Researcher: The target is a DUF1484 family protein from Aeromonas.

Target sequence: MTSHLTHHIDLNRVQLELDTSVSALQTLSYLLASNAEQTKTDPRFDPATLSYGVSGLLELVAGNLHENSCHISELNDQLNREGGMS

Starting minibinder: MAELLQALYELAKRRARKEFGDDPEVLRRLERAKRRAEREGATARALLEFLAEAGQILEDGREELRRQ

Structure prediction before any mutation:
């Protein structure tokens, strides 16, 4: 029973990380799409600055997704060992 | 990433003004979120958390309008 509580806590952590990444991507997409005209005239929005920045954020999100996928796989393996004969 | 944080904050403010006018509560929440990301060093991680928080602030504002 204690290990099931530990697995719920770990799954909740993974879910929170995934939700944060999804929300961040949705907001980024929304802000860029809804302000496309603004990005043509403001020096802070020049194409290179946005490209490097967005590229870095996307790379972070991809890494987080990969780590969470690995973590889910490890939890699934633990649950299989606890529920079955190895 | 400081330059990107400033840019994203300005975009979020622009969107908030378009949707909610100069609602001081919405603008104050956006400024607090930006300052939190700056205290965390404006890292890529801090920017992701800023974006998630800004999205929530905008959604909260939309829910408030629906109640009116």
């Amino acid at each position: 029973m204690t290990s099931h509580l530990t697995h719920h806590i770990d799954l909740n952590r993974v879910q929170l990380e995934l939700d944060t990444s999804v929300s961040a991507l949705q907001t980024l997409s929304y802000l860029l799409a809804s302000n496309a005209e603004q990005t043509k005239t403001d020096p802070r929005f020049d194409p290179a600055t946005l490209s490097y920045g967005v590229s870095g954020l996307l790379e972070l999100v991809a890494g987080n997704l990969h780590e969470n996928s690995c973590h889910i796989s490890e939890l699934n393996d633990q649950l299989n060992r606890e529920g079955g004969m190895s | 990433m400081a330059e990107l944080l400033q840019a994203l904050y300005e975009l979020a403010k622009r969107r908030a003004r378009k949707e909610f006018g100069d609602d001081p509560e919405v603008l104050r929440r956006l400024e607090r979120a930006k300052r939190r990301a700056e205290r965390e060093g404006a890292t890529a991680r801090a920017l992701l958390e800023f974006l998630a928080e800004a999205g929530q602030i905008l959604e909260d504002g939309r829910e408030e309008l629906r109640r009116q």

Modeller: Every structure and outcome here is predicted, and none comes from measurement.

Researcher: With the starting design as the reference, how does a binder carrying A44->S and L51->K compare?

Modeller: It is predicted to bind more weakly, so the reference stays. Both changes lie in binder helix 3. Neither design has a reliable placement on the target, so contacts cannot explain the difference.

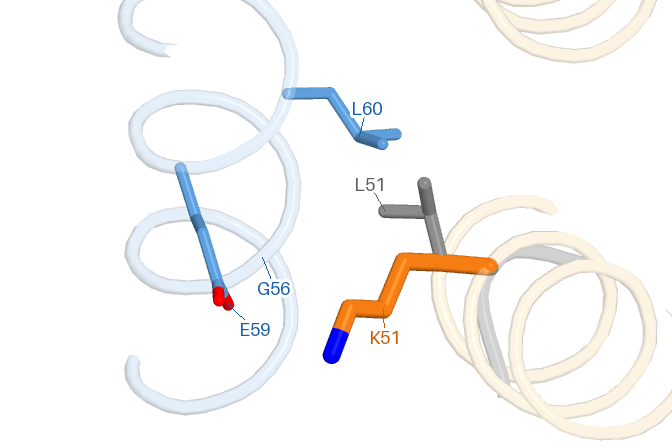
L51->K near target G56, E59 and L60, with the old binder laid onto the new pose; the old side chain is gray, the new one orange and target residues blue. Throughout, dashed lines are the polar contacts of just the one model drawn; the description keeps to bonds found in a majority of the models.

Researcher: Is A44->S paired with R45->F expected to bind more tightly than the reference?

Modeller: No, it is expected to bind less tightly, and is dropped. This helix 3 mutant also has an uncertain pose. Both mutants share A44->S, but neither isolates its effect.

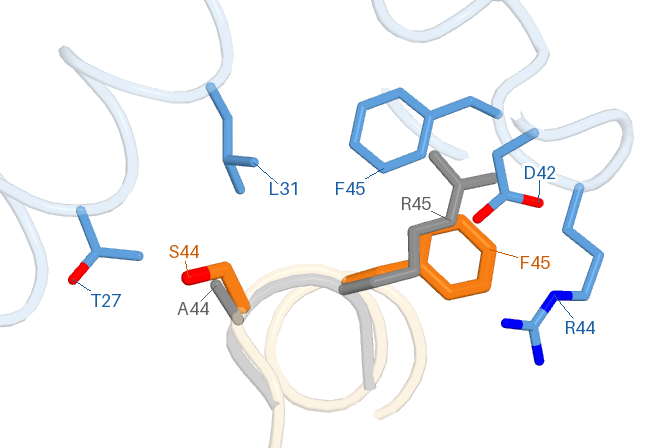
R45->F and A44->S with target T27, L31, D42, R44 and F45, the old binder laid onto the new pose.

Researcher: Are E10->D and R15->Q, in helix 1, likely to hurt the interaction?

Modeller: No, they are predicted to help greatly, and this becomes the reference. A credible pose now appears. Binder D10 forms a salt bridge with target R44, while binder Q15 hydrogen-bonds to target Y30 and N35 and rests against Y30 and L31. Glutamine's amide can both donate and accept hydrogen bonds, which may suit that site, but the two changes share the credit.

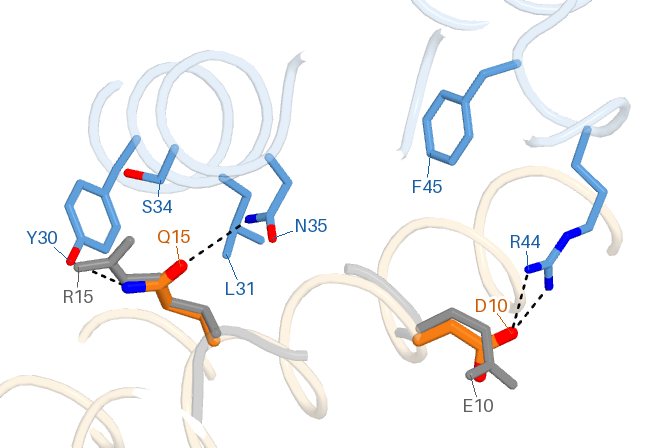
R15->Q and E10->D with target Y30, L31, N35 and R44.

Researcher: Is A7->L, also in helix 1, likely to be harmful?

Modeller: No, it is predicted to be neutral, and is not kept. Alanine touches target R44 and F45, whereas leucine touches F45 and L50, perhaps an even trade.

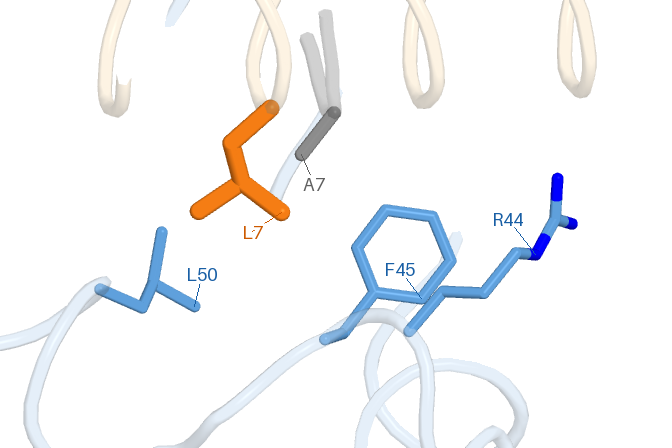
A7->L with target R44, F45 and L50.

Researcher: Do E19->K and L48->I make the binder stick better in the predictions?

Modeller: No, predicted binding is far worse, and the pose becomes uncertain. In the reference, E19 on helix 1 hydrogen-bonds to target Y30, and L48 on helix 3 sits against target A24 and L60. Lysine cannot accept that hydrogen bond, and isoleucine branches closer to the backbone, so either could be responsible.

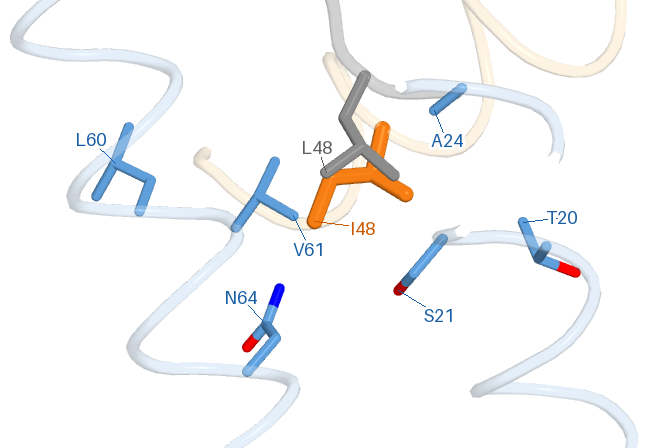
L48->I with target A24, L60, V61 and their neighbours.

Researcher: How does the A12->V mutant compare with the reference?

Modeller: Its modelled binding is weaker, so alanine stays. Both side chains reach target L31 from helix 1, but with valine the neighbouring binder L11 loses its own contact with L31. The added bulk may disturb that packing.

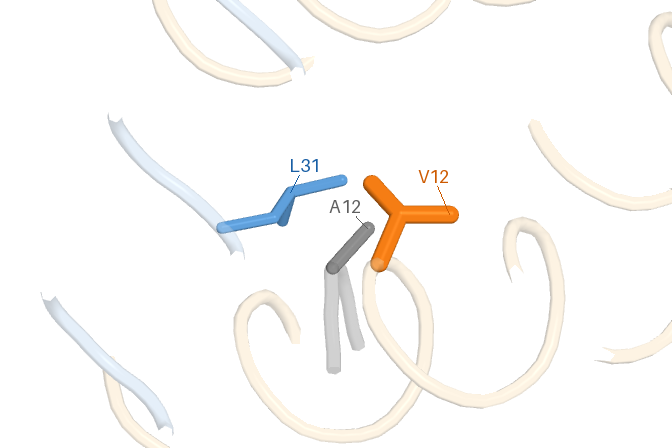
A12->V beside target L31.

Researcher: Is the mutant with D10->Q and L51->N predicted to bind more tightly?

Modeller: No, far less tightly by prediction, with no dependable pose. Glutamine removes the charge that binder D10 pairs with target R44. Binder L51 nestles against target A24, T27 and L28, with a backbone hydrogen bond to T27, and polar asparagine probably suits that mostly nonpolar patch poorly. The two effects cannot be separated.

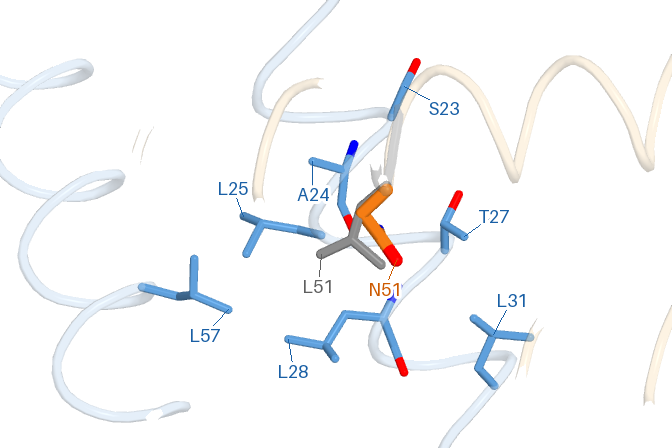
L51->N with target A24, T27, L28 and L57, the mutant laid onto the earlier design's pose.

Researcher: Is L51->Y alone likely to hurt the interaction?

Modeller: Yes, it is predicted to hurt badly. The binder no longer has a clear placement. Tyrosine's ring may be too large for the space leucine occupies by target A24, T27 and L28.

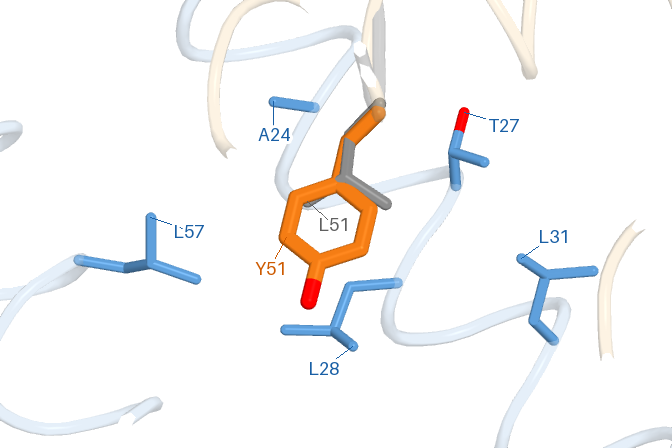
L51->Y with target A24, T27, L28, L31 and L57.

Researcher: Are L11->K and A52->E likely to be harmful?

Modeller: Yes, the predicted harm is large, and the pose is unresolved. In the reference, L11 on helix 1 lies among target L31, N35, T39 and F45, and A52 on helix 3 meets target T20 and A24. Both changes put charge at packed positions, where shedding water is probably costly.

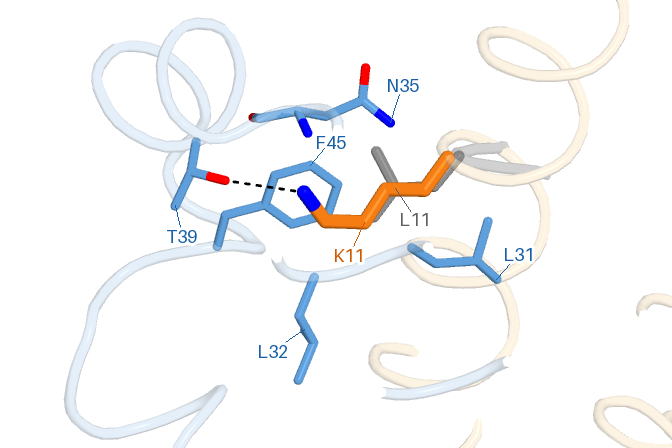
L11->K with target L31, L32, N35, T39 and F45.

Researcher: Is L51->V expected to make the binder stick better?

Modeller: No, computed binding is far worse, again without a trustworthy pose, so leucine stays. Valine is hydrophobic, but shorter and less favorable in a helix. Taken with tyrosine, this suggests that the patch at target A24, T27 and L28 needs a particular shape as well as nonpolar character.

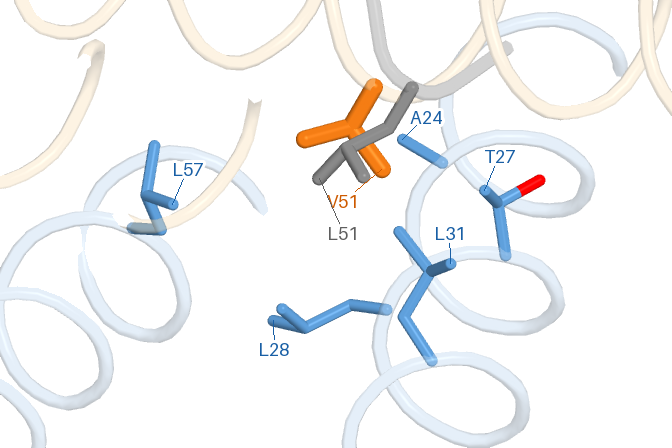
L51->V with target A24, T27, L28, L31 and L57.

Researcher: How does R14->D, in helix 1, compare with the reference?

Modeller: It is predicted to bind far more tightly and becomes the reference. Arginine leans on target Q38, whereas aspartate hydrogen-bonds to Q38 and forms a salt bridge with target R44. That pairing plausibly outweighs the like charge of nearby target D42. Elsewhere, binder L4 gains contact with target L50 and L57, binder D10 packs against target R44, and binder A12 loses its packing with target L31.

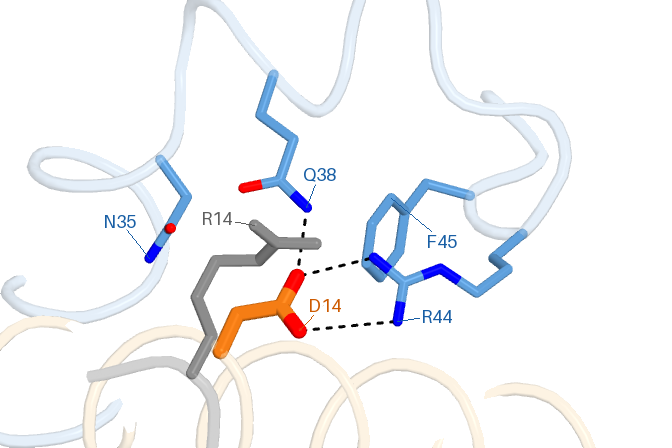
R14->D with target N35, Q38, R44 and F45.

Researcher: Is the L48->F mutant expected to bind more tightly than this reference?

Modeller: No, it is expected to bind less tightly, so leucine stays. Leucine contacts target A24, L57, L60 and V61. Phenylalanine adds target T20 and S21 but gives up L57, which binder L47 also loses. The ring may fit less well and ease helix 3 away from that residue.

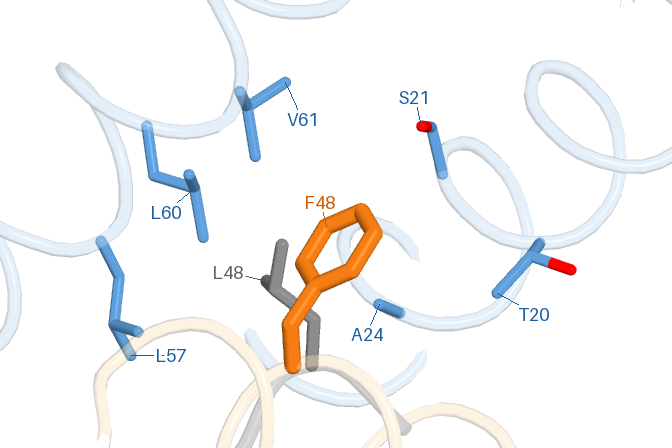
L48->F with target T20, S21, A24, L57, L60 and V61.

Researcher: Are L4->F and A7->Y, early in helix 1, likely to hurt the interaction?

Modeller: No, they are predicted to help, and both enter the reference. Binder position 4 keeps target L50 and G53 and exchanges L57 for T49 and V54. Binder position 7 extends from target F45 to T49 and L50 as well. The rings probably cover this surface more fully, though neither earns the credit alone. The gain comes despite binder D14 losing its hydrogen bond to target Q38, and binder L47 and L51 losing packing against target L57 and T27, respectively.

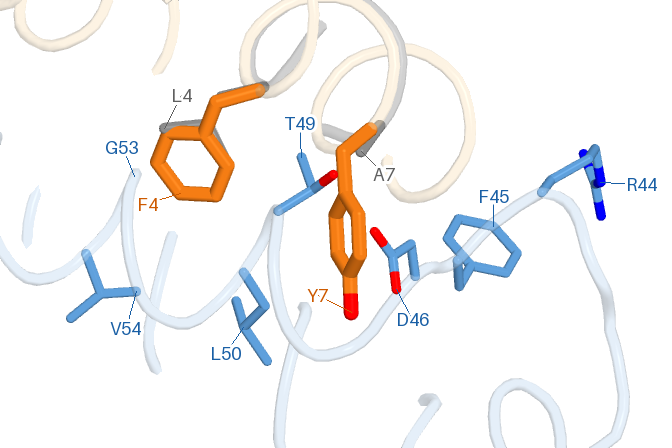
L4->F and A7->Y with target F45, T49, L50, G53 and V54.

Researcher: Is Q15->T likely to be harmful?

Modeller: No, it is modelled as neutral, and glutamine stays. Threonine still touches target Y30 and L31 and hydrogen-bonds to N35, but lacks the hydrogen bond to Y30. Binder A12 regains packing with target L31, which may compensate.

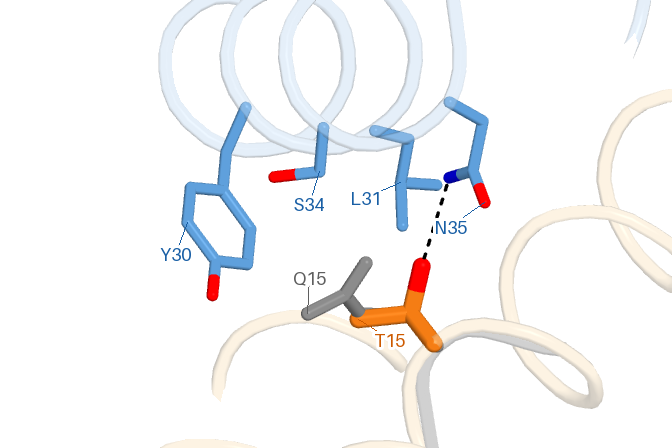
Q15->T with target Y30, L31, S34 and N35.

Researcher: Are A12->L and A52->L expected to make the binder stick better?

Modeller: No, predicted binding stays roughly where it is, and neither is kept. Binder position 12 goes from grazing target L31 to packing against it, while position 52 moves from target A24 to T20. Binder L51 loses its backbone hydrogen bond to target T27, so gains and losses may cancel.

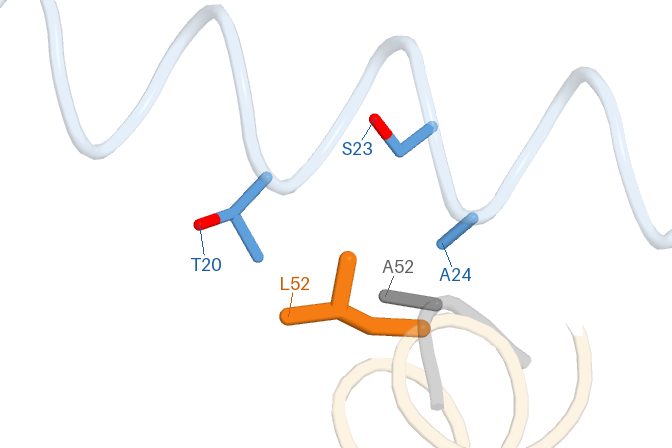
A52->L with target T20, S23 and A24.

Researcher: How does the helix 1 mutant with D10->M and K18->N compare?

Modeller: It is predicted to bind far more weakly than the reference. Binder position 10 shifts its packing from target F45 to R44 and loses its charge. Binder K18 hydrogen-bonds to target N35 and the backbone of S34, while the shorter asparagine makes no lasting contact. Binder F4 and Y7 also lose target T49, and binder L11 loses target F45. A new salt bridge from binder R45 to target E17 apparently cannot offset all this.

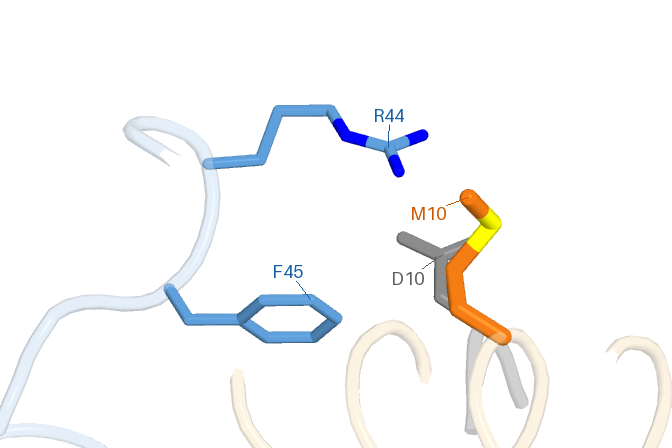
D10->M with target R44 and F45.

Researcher: Is K18->M with L58->S predicted to bind more tightly?

Modeller: No, it is predicted to bind about as tightly, so the reference stays. Methionine gives up lysine's hydrogen bonds and only brushes target N35 and Q38. On helix 3, binder L58 skims target L31, and serine has no stable contact. The K18 hydrogen bonds thus seem dispensable, so their loss alone probably does not explain the previous mutant.

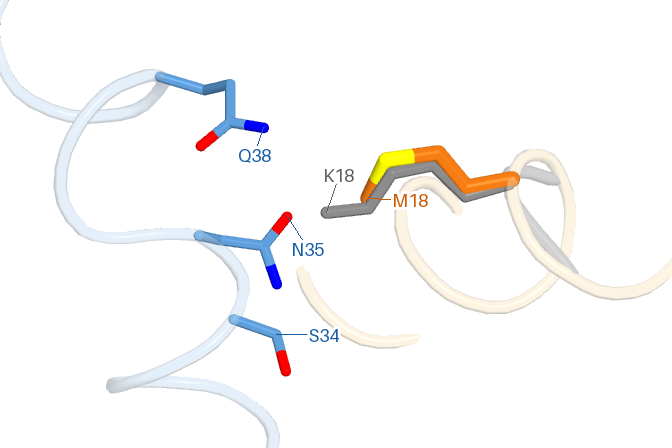
K18->M with target S34, N35 and Q38.

Researcher: Which design ranks highest overall?

Modeller: The one carrying L4->F, A7->Y, E10->D, R14->D and R15->Q. It is predicted to bind far better than the start, with a confidently modelled interface.

Its sequence is: MAEFLQYLYDLAKDQARKEFGDDPEVLRRLERAKRRAEREGATARALLEFLAEAGQILEDGREELRRQ

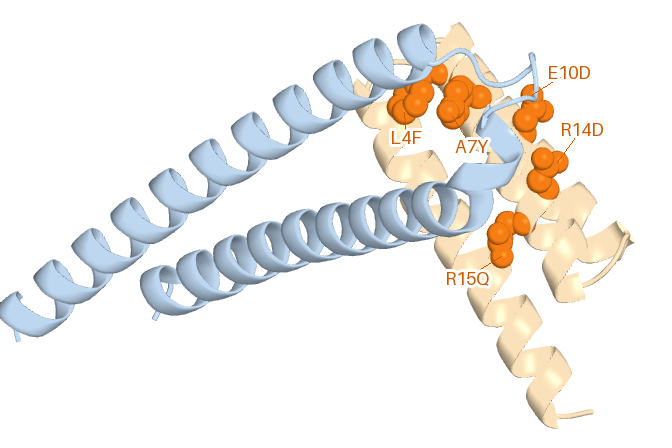
The whole final complex, with the target pale blue, the binder pale orange and side chains that differ from the start as orange spheres.

Researcher: What does this target want from a binder?

Modeller: The predictions favor hydrophobic packing from helices 1 and 3, supported by polar contacts. On binder helix 1, they favor the aromatic pair F4 and Y7 over target F45, T49, L50, G53 and V54, and nonpolar L11 against target L31, N35 and F45. They favor aspartate at binder position 14, facing target R44, and a neutral polar glutamine or threonine at 15, by target Y30 and N35. Binder D10 and E19 seem worth keeping, though that evidence comes from paired changes.

On binder helix 3, they favor leucine at 48, against target A24, L57, L60 and V61, and at 51, against target A24 and L28. They disfavor tyrosine or valine at binder position 51, phenylalanine at 48, and charges introduced together at 11 and 52. Valine at 12 is also disfavored, although leucine there is tolerated alongside A52->L in a later reference, so size alone is unlikely to be the problem.